# Exploring a minibinder against a nitroreductase

The target is a nitroreductase from Gammaproteobacteria.

Target sequence: MNIIQQLITAAHSAPSADNSQPWHFDWDGTRLTVKYDSERVAGKTFPPESQATLLSIGGSIENICTLLHSYGLEPSVHWPPASGDTCPYYAQISFTQTSAKASALDSDTLKTILNRHTNRFPYQKEPLKHSAQQSIETLSCGNARLLFIEERDQRNGLWELVKSATEIRFQTKEVHEWLGASLRFKKDSVKNSDGLDIDTLGLPPGGSLMLRGISNWNRMKWLNKLGIYKLLAKIDSAPVRQAPAIIAIVGQNNRQGAIEAGRLLVRCWNALNAQGLAVHPYYVVSDQINRLQEGTVPKELTDQAQQIQQKCNGIFQLADSETLYMLLRTGYPKKEKPPRSARLPLEQVFSDHSKA

Starting binder sequence: DDDDDDDDEKDDKELKELYKLVVDLMRILLKMEKGEGDDDDFIEELQKLKEQLQKNRKKYPNNQKQVDKLEKLIDKLIKALKDDDDDDEDDE

All structures and changes in binding described here are computed predictions, not laboratory measurements.

## 1. Position 18

Problem: What happens with tryptophan in place of the binder's Leu18?

Solution: The mutant is predicted to bind worse than the starting design. Either side chain rests against target Leu231, so the larger ring finds no new partner. Earlier in the same helix, the binder's first, Asp4, Asp5 and Asp8 lose polar links to target Arg152, which may contribute. Leucine stays.

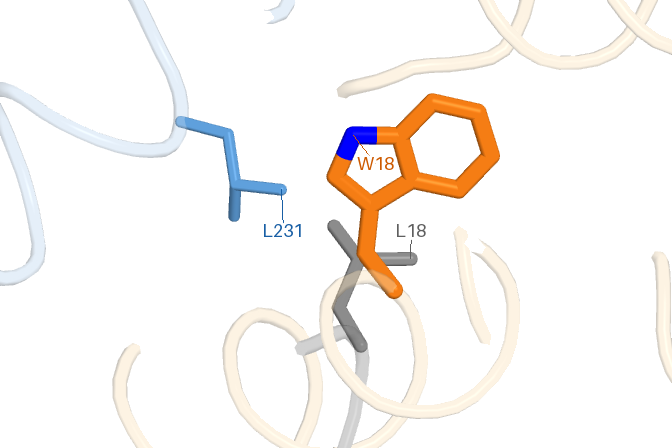
Tryptophan (orange) in place of binder Leu18 (gray), with target Leu231 (blue). The close-ups each come from a single predicted structure, whose polar contacts are dashed; some don't hold up in repeat predictions, and the text doesn't count them.

## 2. Position 33

Problem: Does aspartate in place of the binder's Glu33 make a difference?

Solution: Predicted binding is about the same. The shorter acid still forms a salt bridge with target Arg219, so either length seems adequate. The working design keeps glutamate.

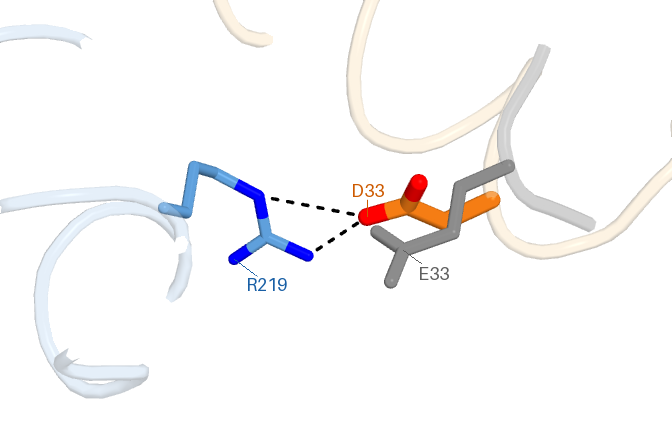
Aspartate in place of binder Glu33, with target Arg219.

## 3. Positions 19 and 30

Problem: How does the binder fare with glutamate in place of Tyr19 and glycine in place of Leu30?

Solution: The modelled interface deteriorates. Glutamate retains tyrosine's contacts with target Pro204 and Ile235 but loses Gly207 and Met210. Further along the first helix, leucine lay against target Gly213 and Arg219, whereas glycine only grazes the arginine. Both mutations remove nonpolar surface, and glycine can weaken a helix, so either could be responsible. Neither is kept.

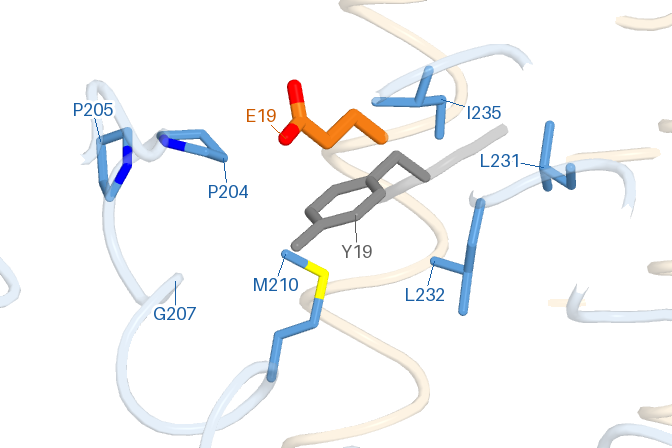
Glutamate in place of binder Tyr19, with target residues including Pro204, Gly207, Met210 and Ile235.

## 4. Position 8

Problem: What follows from isoleucine in place of the binder's Asp8?

Solution: This mutant is a better predicted binder and becomes the working design. Aspartate formed salt bridges with target Arg152 and Arg241; isoleucine simply leans on Arg241. The contacts alone do not explain the gain. Possibly, removing a charge from this very acidic stretch steadies the first helix.

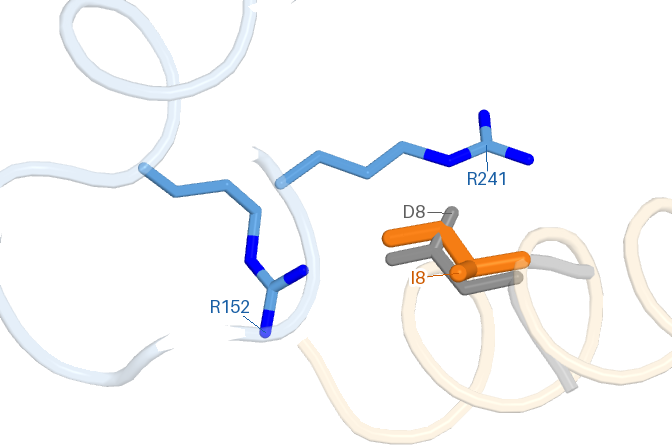
Isoleucine in place of binder Asp8, with target Arg152 and Arg241.

## 5. Positions 11, 30 and 69

Problem: What if the binder has tryptophan in place of Asp11, alanine in place of Leu30 and glutamate in place of Lys69?

Solution: It is predicted to bind far worse. Tryptophan trades a salt bridge with target Arg241 for packing against Trp159, Ala238 and that arginine. Alanine loses leucine's hold on target Leu209 and Gly213, while glutamate, in the third helix, loses lysine's contact with target Leu226. These losses plausibly outweigh the new packing, though their separate costs are unknown. All three mutations are dropped.

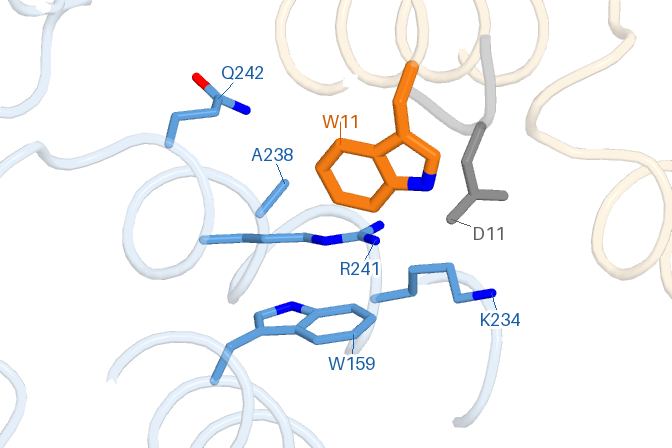
Tryptophan in place of binder Asp11, with target residues including Trp159, Ala238 and Arg241.

## 6. Positions 4, 9 and 15

Problem: How does the binder respond to glutamate in place of Asp4, leucine in place of Glu9 and tyrosine in place of Leu15?

Solution: The result is a poorer predicted binder. Position 4 lets go of target Arg152, and position 9 exchanges a salt bridge with target Lys125 for contact with Ile235. Tyrosine keeps leucine's contact with target Lys234 and adds Leu231. The whole binder also shifts on the target, and no single mutation can be blamed. The working design is unchanged.

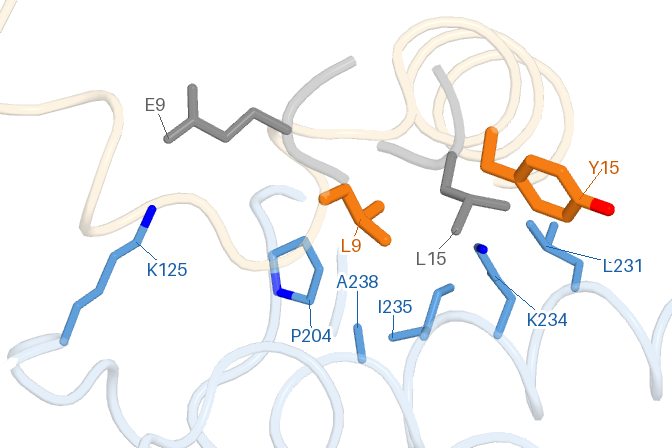
Tyrosine in place of binder Leu15 and leucine in place of Glu9, with target residues including Lys125, Leu231, Lys234 and Ile235.

## 7. Position 23

Problem: What does histidine do in place of the binder's Val23?

Solution: The modelled interface deteriorates sharply. Valine sits against target Gly206 and Met210. Histidine hydrogen-bonds to the Gly206 backbone and touches target Leu209, but leaves Met210. A larger, polar ring probably suits this nonpolar patch poorly, even with a hydrogen bond. Valine stays.

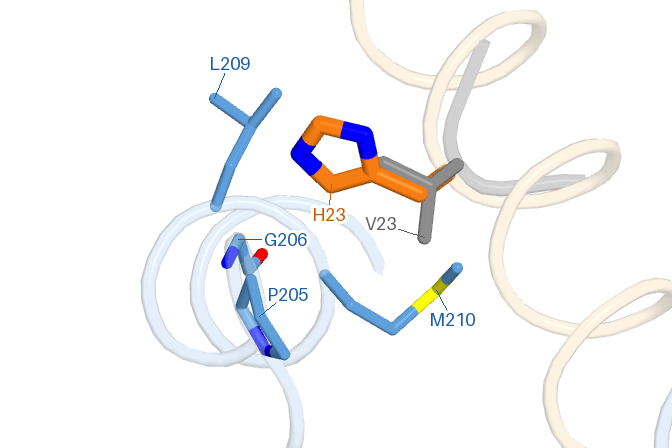
Histidine in place of binder Val23, with target Pro205, Gly206, Leu209 and Met210.

## 8. Position 12, phenylalanine

Problem: What is the effect of phenylalanine in place of the binder's Asp12?

Solution: The mutant is predicted to bind worse. Aspartate makes a salt bridge with target Arg241 and a hydrogen bond with Gln242. The ring instead lies against target Ala238 and Gln242, which apparently does not repay the loss. The mutation is set aside.

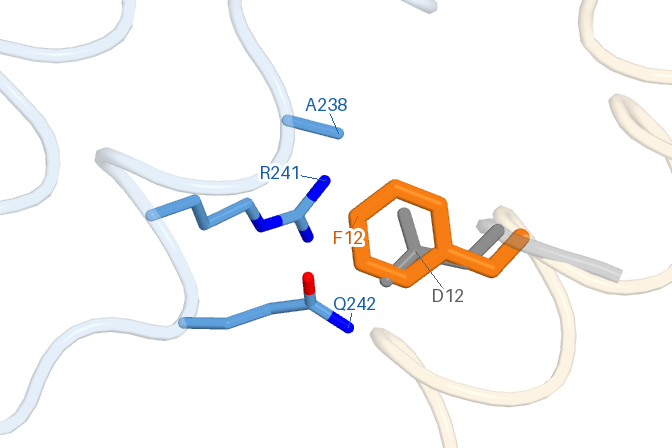
Phenylalanine in place of binder Asp12, with target Ala238, Arg241 and Gln242.

## 9. Position 12, tyrosine

Problem: What is the effect of tyrosine in place of the binder's Asp12?

Solution: The modelled interface improves, and tyrosine joins Ile8 in the working design. Like phenylalanine, it gives up aspartate's polar links and lies against target Ala238 and Gln242. Elsewhere, binder Val23 picks up target Leu209. The rings' own contacts do not explain their opposite outcomes; perhaps the hydroxyl better suits these partly polar surroundings.

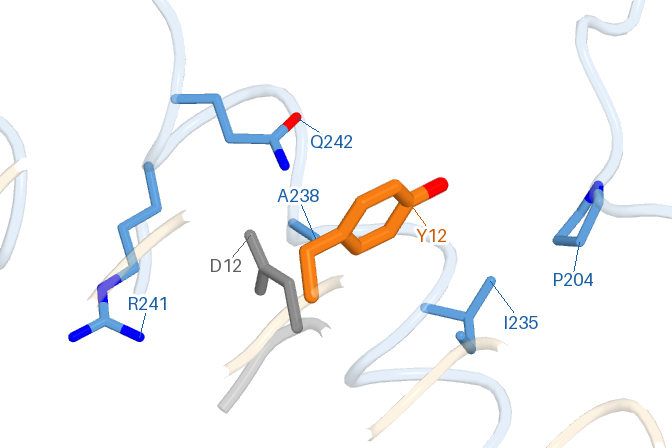
Tyrosine in place of binder Asp12, with target residues including Ala238, Arg241 and Gln242.

## 10. Position 15

Problem: What comes of isoleucine in place of the binder's Leu15?

Solution: The mutant is predicted to bind about as well as the working design. Both isomers meet target Lys234 and Ile235. Binder Leu18 slips off target Leu231 at no evident cost. Leu15 is retained.

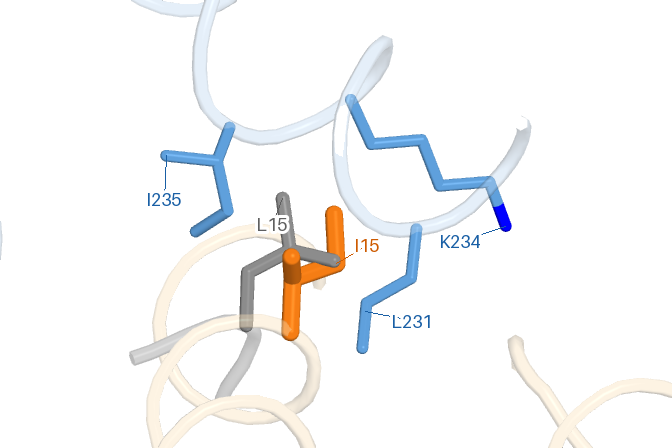
Isoleucine in place of binder Leu15, with target Leu231, Lys234 and Ile235.

## 11. Positions 20, 25 and 73

Problem: What if the binder has alanine in place of Lys20, phenylalanine in place of Leu25 and methionine in place of Leu73?

Solution: It is predicted to bind better, and all three mutations carry forward. Position 20 has no lasting contact with the target before or after. Phenylalanine reaches target Trp222, which Leu25 did not, while methionine preserves the third helix's contacts with target Trp222 and Leu226. Binder Met26 also gains target Leu223. The new aromatic pairing is a plausible cause, but no mutant tests it alone.

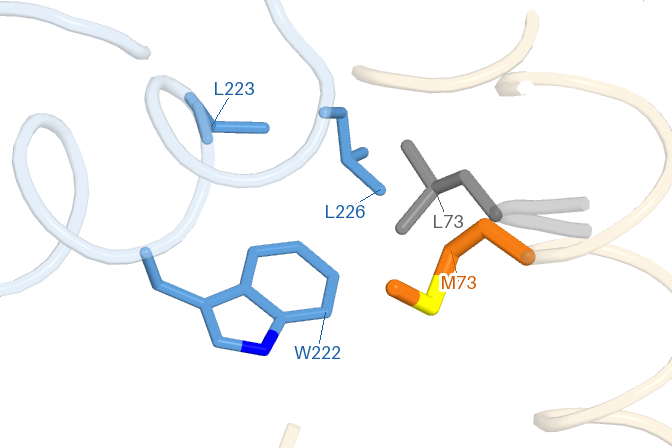
Methionine in place of binder Leu73, with target Trp222, Leu223 and Leu226.

## 12. Positions 19 and 66

Problem: How does the binder fare with tryptophan in place of Tyr19 and leucine in place of Gln66?

Solution: The pair gives a better predicted binder and enters the working design. Tryptophan keeps target Pro204, Met210 and Ile235, loses Gly207, and adds Leu203, Leu231 and Leu232, along with a hydrogen bond to the Pro205 backbone. Position 66, in the third helix, only brushes the target: Lys230 and Lys234 before, Leu226, Gly227 and Leu231 after. Binder Phe25 also gains target Leu226. The broader ring probably fills its hydrophobic site more fully, although leucine may share the credit.

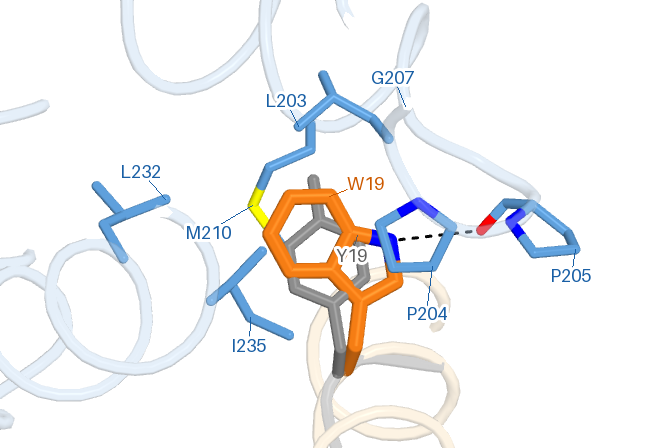
Tryptophan in place of binder Tyr19, with target residues including Leu203, Pro204, Pro205, Met210, Leu232 and Ile235.

## 13. Position 29

Problem: What happens with isoleucine in place of the binder's Leu29?

Solution: The modelled interface is essentially unchanged. Both side chains touch target Trp222, suggesting that this contact tolerates either branching pattern. Leucine stays.

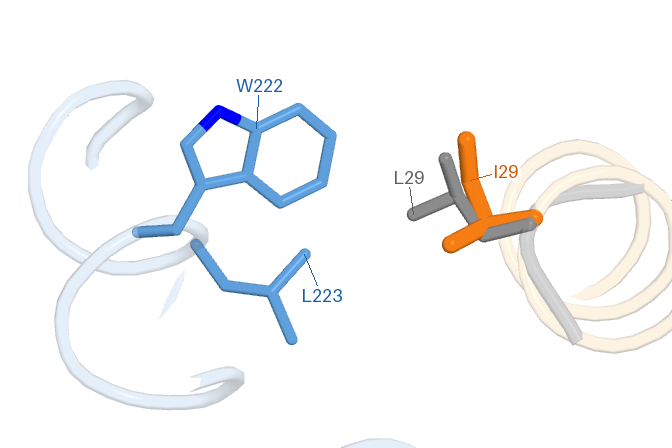
Isoleucine in place of binder Leu29, with target Trp222 and Leu223.

## What this target wants

The best design overall carries the new residues Ile8, Tyr12, Trp19, Ala20, Phe25, Leu66 and Met73. It is predicted to bind far better than the starting design, and its interface is modelled with confidence.

Final binder sequence: DDDDDDDIEKDYKELKELWALVVDFMRILLKMEKGEGDDDDFIEELQKLKEQLQKNRKKYPNNQKLVDKLEKMIDKLIKALKDDDDDDEDDE

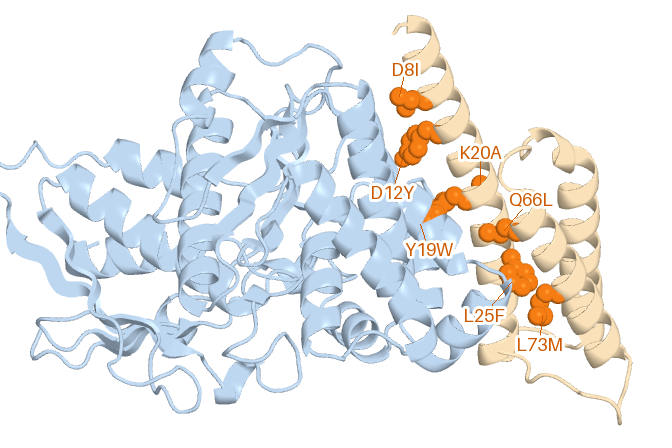
The final complex, with the target pale blue, the binder pale orange and side chains that differ from the start as orange spheres.

The predictions favor a nonpolar face along the binder's first helix. At its center, a large aromatic residue at position 19 sits between the target's Leu203 to Pro205 loop and its Met210, Leu231, Leu232 and Ile235. Aliphatic residues at binder positions 15, 18, 22 and 23 surround it. Further along, binder Phe25, Leu29 and the third helix's Met73 cover target Trp222, while binder Met26 and Leu30 lie over target Gly213.

Toward the edges, the favored design keeps acids at binder positions 5, 11 and 33, facing target Arg152, Arg241 and Arg219 respectively. Not every salt bridge is needed, since isoleucine at 8 and tyrosine at 12 each improve predicted binding over aspartate.

In the binder, the predictions argue against histidine at 23, tryptophan at 18 and phenylalanine at 12. They also caution against an acid at 19, a very small residue at 30, or a bulky ring at 11 or 15, though these appear only alongside other mutations.